# Designing a minibinder against DinB

The target is damage-inducible protein DinB from Bacteroidota.

Target sequence: MLQDLFSYNQDSNQRLIQAFIENRDQVTPKSIELMSHIINAHHIWNARIGQHKPDFGVWHIHNISDFLALDTSNHENTGIILDQSNLESVLEYKNSRGQFFQNKVSDILFHIINHSTYHRGQIAYDFRLNGVEPIVSDFIFYKR

Starting binder: SMENLTEEQRFFVFLYLSQMAQFFGMYKDAMKKGLEGDAKVAFEEFQATSEEFVKMYDAFESQ

A model of the two together, with the target as the first chain:
């Protein structure tokens, strides 16, 4: 289940990244910030599950030219987590306010997908407002 | 019927319904602010997402 969900998530992100590449002159700073945020949050959760230091903060702004490599790396690292981690195990962590939290690894992985889907919607809306045609992932063609 | 779907299919139903709700919420917010252009764009995204949802759900039931 999670493997298929992350394959869908990667396809969705890569179609959107292709739209960023093709429409560099029309995409807004807001959309770039939102795509960077999707990438950063996914990276930070992967790092937290793997007990590594993240490479950048959740609001770091990436260049469009870096989106594909970063997204690919995020999905490869999630693939390692899916293959090698106990998904029923509980991750303990603190937020930026020092509040203590506990979540199952599987619940964190679902959160990554839901968070990415939410912000992709914001990007699609911004694209349409600015004359950029959104690239919609067709679930039917993806899931044969 | 929802009870005939797999867990994976139910999660995709959840994702699409959540995205539809997001766009409809953006439409309502734009309408309250008198932003007619923004409202039109949000409603168009809602409609497009709704069309994809129906296609997806019909495909799930044909299995």

All structures and outcomes here are computed rather than measured, so read every effect on binding as a prediction.

## 1. E7K

Binder E7, in helix 1, rests against target M1. What happens when E7K reverses its charge?

Result: The mutant ranks about level with its parent, the starting binder, and is set aside. K7 still touches M1, suggesting that charge matters little here. Binder Q19 loses its hydrogen bond to target T117 at no evident cost.

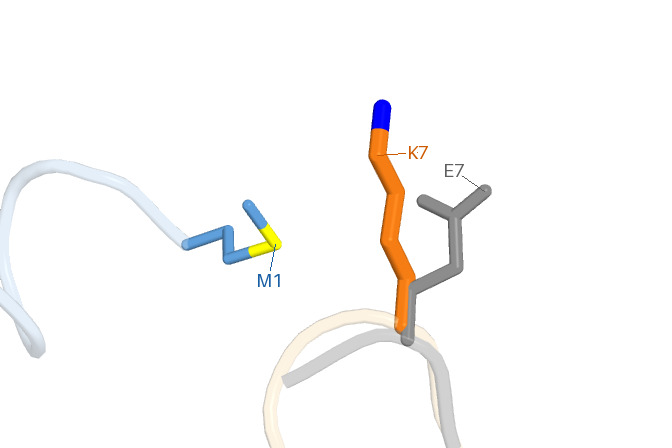
E7K beside target M1, with the old side chain gray, the new one orange and the target blue. Dashes in these pictures mark polar contacts in a single prediction; the discussion ignores those that don't recur across predictions.

## 2. L15N

Binder L15 lies against N114 and T117 on a target helix. Can the polar side chain of L15N serve there?

Result: It ranks lower, so leucine stays. No reliable placement on the target emerges, but burying an amide where leucine sat is probably costly.

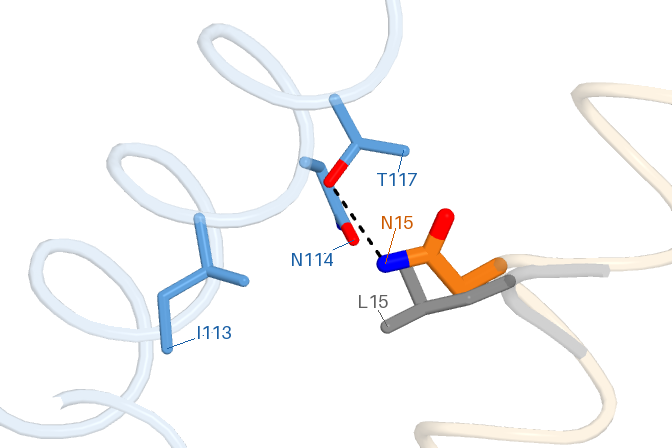
L15N with target I113, N114 and T117.

## 3. D38H

In helix 2, binder D38 hydrogen-bonds through its backbone to target Y125. Does the side-chain change D38H matter?

Result: This mutant is a far better predicted binder and becomes the parent. H38 keeps the backbone bond and also reaches target L129. A largely neutral ring likely suits that hydrophobic neighbor better than a carboxylate does.

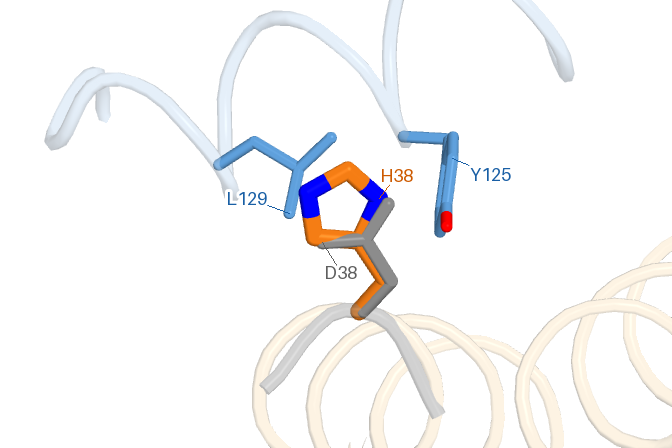
D38H with target Y125 and L129.

## 4. Q22R

Binder Q22 leans on target Y118 and hydrogen-bonds to its backbone. How does the longer, charged Q22R fare?

Result: The ranking hardly moves, and the parent stands. R22 stays against Y118 and bonds to target N114 instead, apparently an even trade.

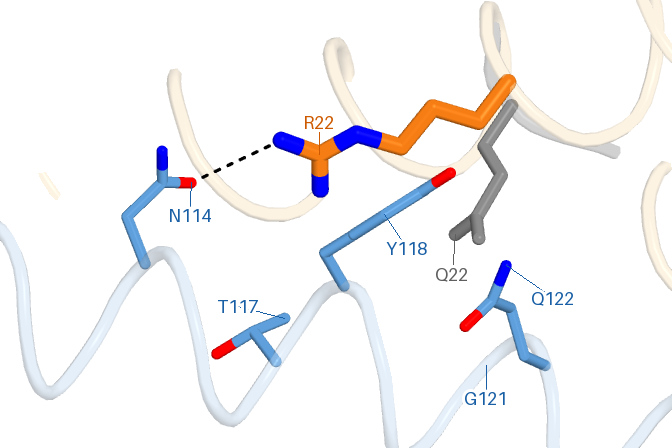
Q22R with target N114, Y118 and their neighbors.

## 5. E7F

Return to binder E7, beside target M1. What does an aromatic ring, E7F, do there?

Result: Mutant and parent rank about the same, so E7 remains. F7 touches target M1 and F110, and binder F14 meets target N114, but the added contacts bring no clear predicted benefit.

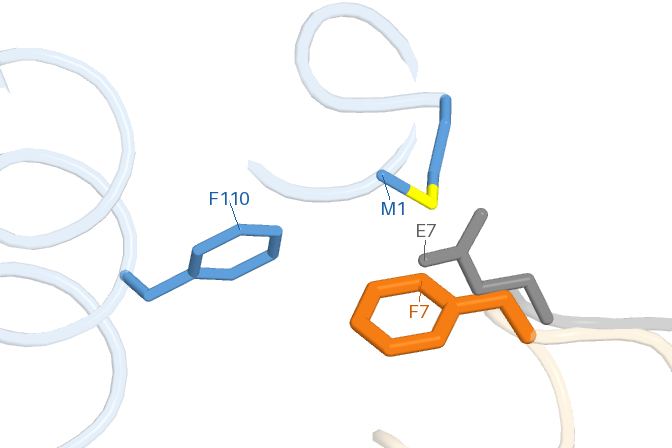
E7F with target M1 and F110.

## 6. M56I

Binder M56, in helix 2, has no consistent contact with the target in this parent. What follows from the branched side chain of M56I?

Result: The mutant is a poorer predicted binder and is dropped. I56 does reach target F139 and I140, so the contacts leave the decline unexplained.

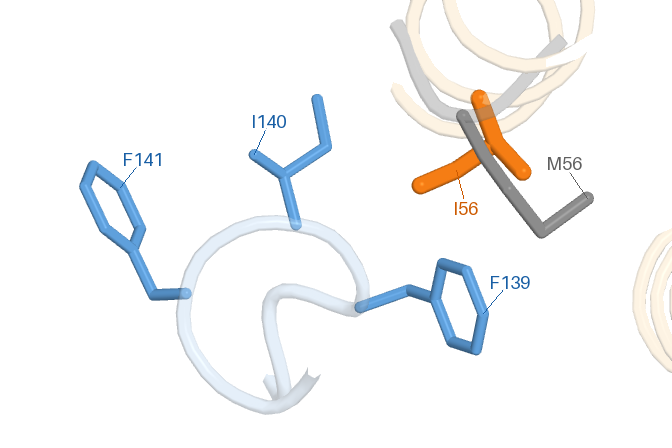
M56I with target F139, I140 and F141.

## 7. V41W

Binder V41 nestles among target Y125, R128 and L129. How does this site respond to the much larger V41W?

Result: It ranks far lower, and valine stays. W41 touches target A124, Y125, R128 and P134, and the binder shifts, parting its F23 from target G121 and its A42 from Y125. The ring probably needs more room than the original fit allows.

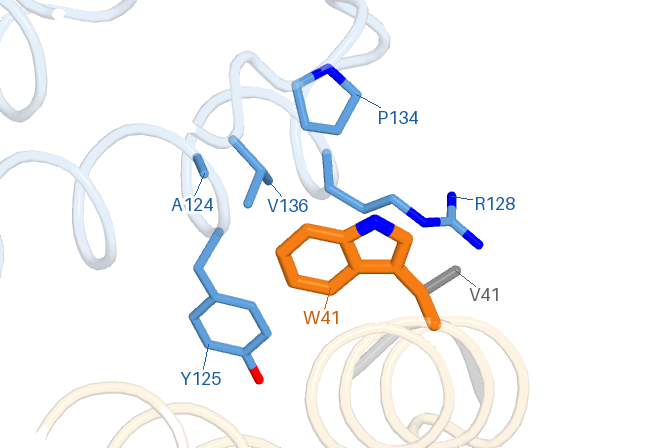
V41W with target A124, Y125, R128 and P134, the parent overlaid on the new pose.

## 8. F23A

The ring of binder F23 covers target G121. What if F23A trims it to a methyl group?

Result: A far poorer predicted binder emerges, with no dependable bound arrangement, so F23 is kept. Glycine has no side chain and likely leaves a hollow on the target helix that phenylalanine fills and alanine cannot.

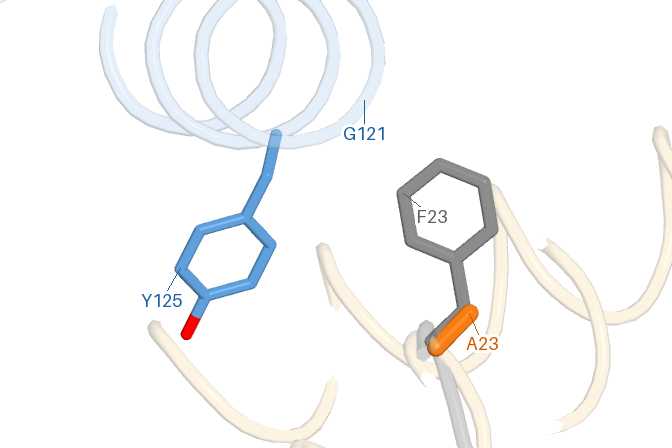
F23A overlaid on the parent's pose, with target G121 and Y125.

## 9. E45K

Binder E45 lies along target R128 and forms a salt bridge with it. Where does E45K land?

Result: Far lower than the parent, which is retained. The mutant cannot be placed on the target with any certainty. Repulsion between lysine and R128 is a plausible cause.

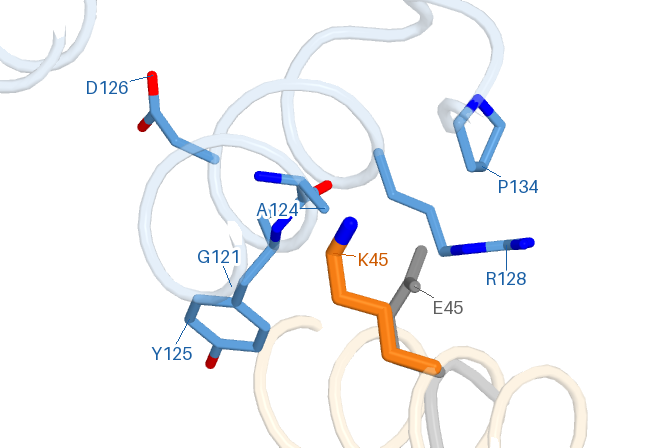
E45K overlaid on the parent's pose, with target A124, Y125, R128 and their neighbors.

## 10. F11L

Binder F11 sits in a hydrophobic patch formed by target L5, F110 and I113. What comes of the smaller, still nonpolar F11L?

Result: The mutant ranks far higher and is the new parent. L11 keeps L5 and F110 but leaves I113. Binder E8 now touches target L2 and hydrogen-bonds to the backbone of Q3 and D4. Less bulk may let E8 settle at the start of that target helix, where exposed backbone amides favor a carboxylate.

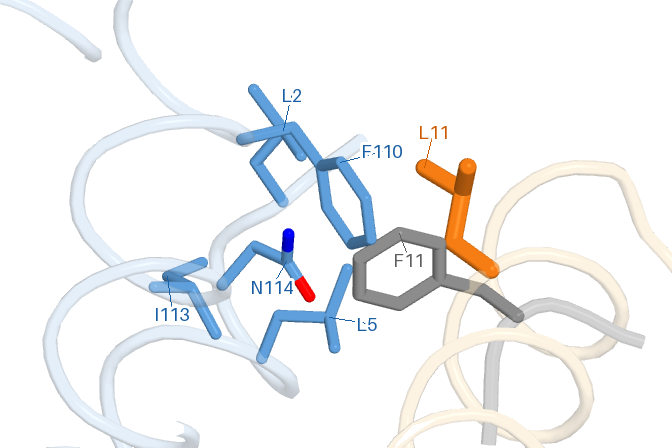
F11L with target L2, L5, F110, I113 and N114.

## 11. E45L

In this parent, binder E45 meets the target only through its salt bridge to R128. What is the effect of an uncharged side chain, E45L?

Result: This is a better predicted binder, and the change is carried forward. L45 fits against target A124, Y125 and R128. Nonpolar contact seems worth more here than the salt bridge, which suggests that E45K suffered from more than losing that bridge.

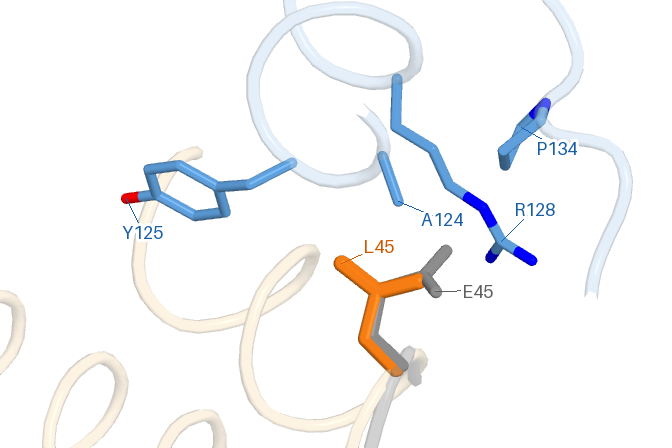
E45L with target A124, Y125, R128 and P134.

## 12. F12N

Binder F12 spans target D4, L5, Y8 and F139. How does a small amide, F12N, compare?

Result: It ranks far lower and is discarded. N12 only grazes L5, and binder E8 loses its contact with target L2 and its backbone bonds to Q3 and D4. The ring likely both covers this patch and steadies helix 1.

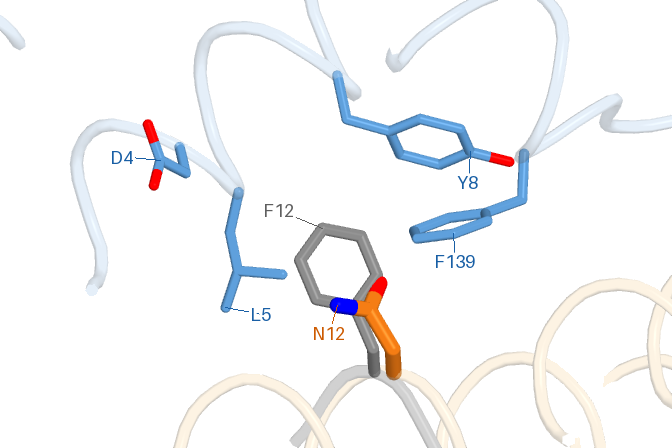
F12N with target D4, L5, Y8 and F139.

## 13. Q22L

Binder Q22 still touches target Y118 and bonds to its backbone. What happens when Q22L makes the position nonpolar?

Result: The mutant ranks lower, so glutamine stays. L22 contacts target Y118 and G121 without a hydrogen bond, and binder E8 loses bonds to the target backbone. Since arginine bonded and held level, this position may need a hydrogen-bond donor.

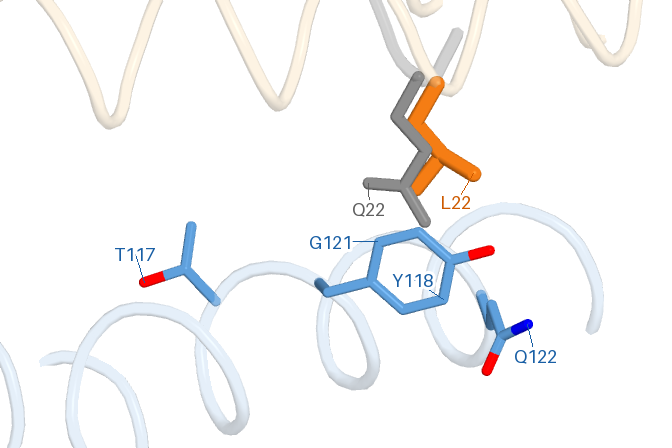
Q22L with target T117, Y118, G121 and Q122.

## 14. M56F

In the current parent, binder M56 touches target F139. What does M56F, offering ring to ring, produce?

Result: A poorer predicted binder, which is not kept. F56 finds no stable target contact, and binder E8 again loses backbone bonds. With isoleucine also ranking lower, methionine's flexible, unbranched shape may be what suits this spot.

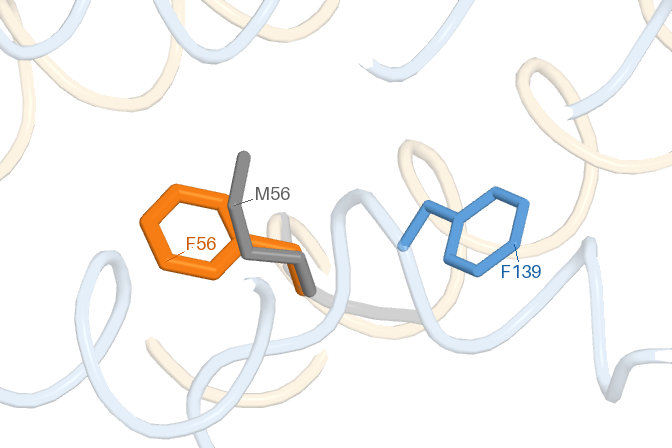
M56F with target F139.

## 15. Q19A

Binder Q19 rests on target T117 and hydrogen-bonds to its backbone. Does shortening it with Q19A make a difference?

Result: The mutant ranks lower, and Q19 is retained. A19 makes no lasting target contact, and binder Y16 no longer rests against target Y8. Lost packing may matter more than the bond, which E7K shed without penalty.

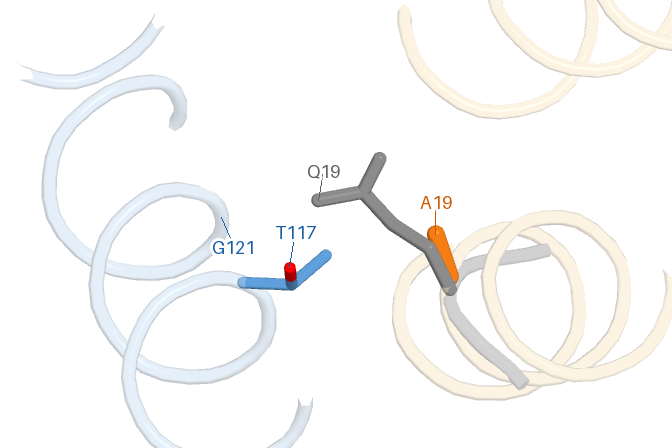
Q19A with target T117 and G121.

## 16. T49I

Binder T49, in helix 2, has no regular partner on the target. What does the more hydrophobic T49I bring?

Result: The ranking is essentially unchanged, and the parent stands. I49 just brushes target S137, probably too lightly to matter. Binder M26 gains contact with target Q122, while binder Q19 loses its bond to target T117.

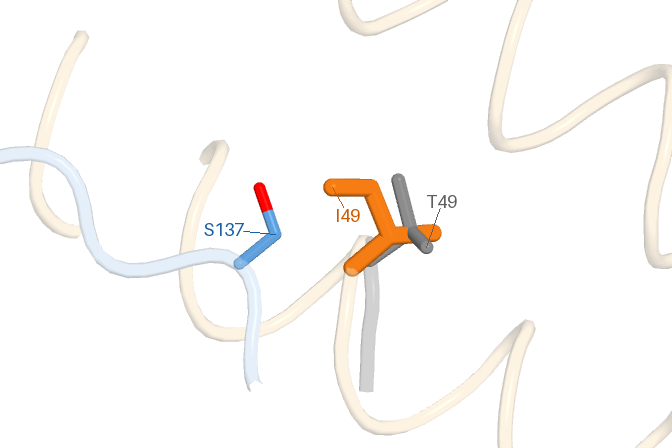
T49I with target S137.

## What DinB wants from a binder

The best design is F11L+D38H+E45L, a far better predicted binder than the start, with a confidently modeled interface.

Final binder: SMENLTEEQRLFVFLYLSQMAQFFGMYKDAMKKGLEGHAKVAFELFQATSEEFVKMYDAFESQ

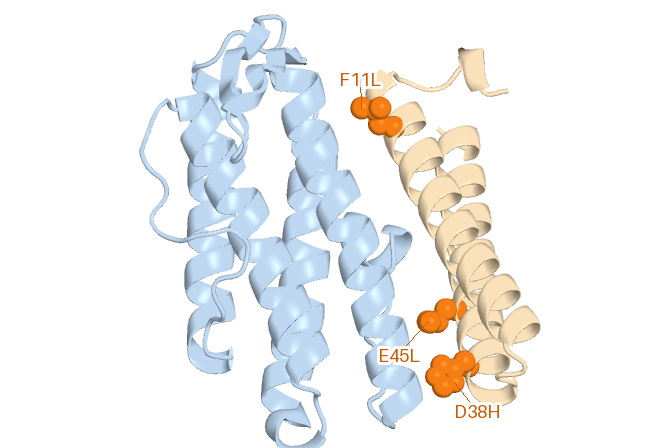
The final complex, with the target pale blue, the binder pale orange and the side chains of F11L+D38H+E45L as orange spheres.

On binder helix 1, the predictions favor hydrophobic side chains sized to their sites: leucine at 11 against target L5 and F110, phenylalanine at 12 across L5, Y8 and F139, leucine at 15 by N114 and T117, and phenylalanine at 23 over G121. Polar side chains fit where they can reach the target backbone, as binder E8, Q19 and Q22 do.

On helix 2, they favor histidine at 38, compact valine at 41 and leucine at 45 around target Y125, R128 and L129, with binder E44 supplying a salt bridge to R128. Methionine is preferred at 56, near target F139. Binder positions 7 and 49 tolerate the changes tried.

The predictions argue against small polar residues at binder positions 12 and 15, trimming 19 or 23 to alanine, leucine at 22, great bulk at 41, positive charge at 45, and branched or aromatic replacements at 56.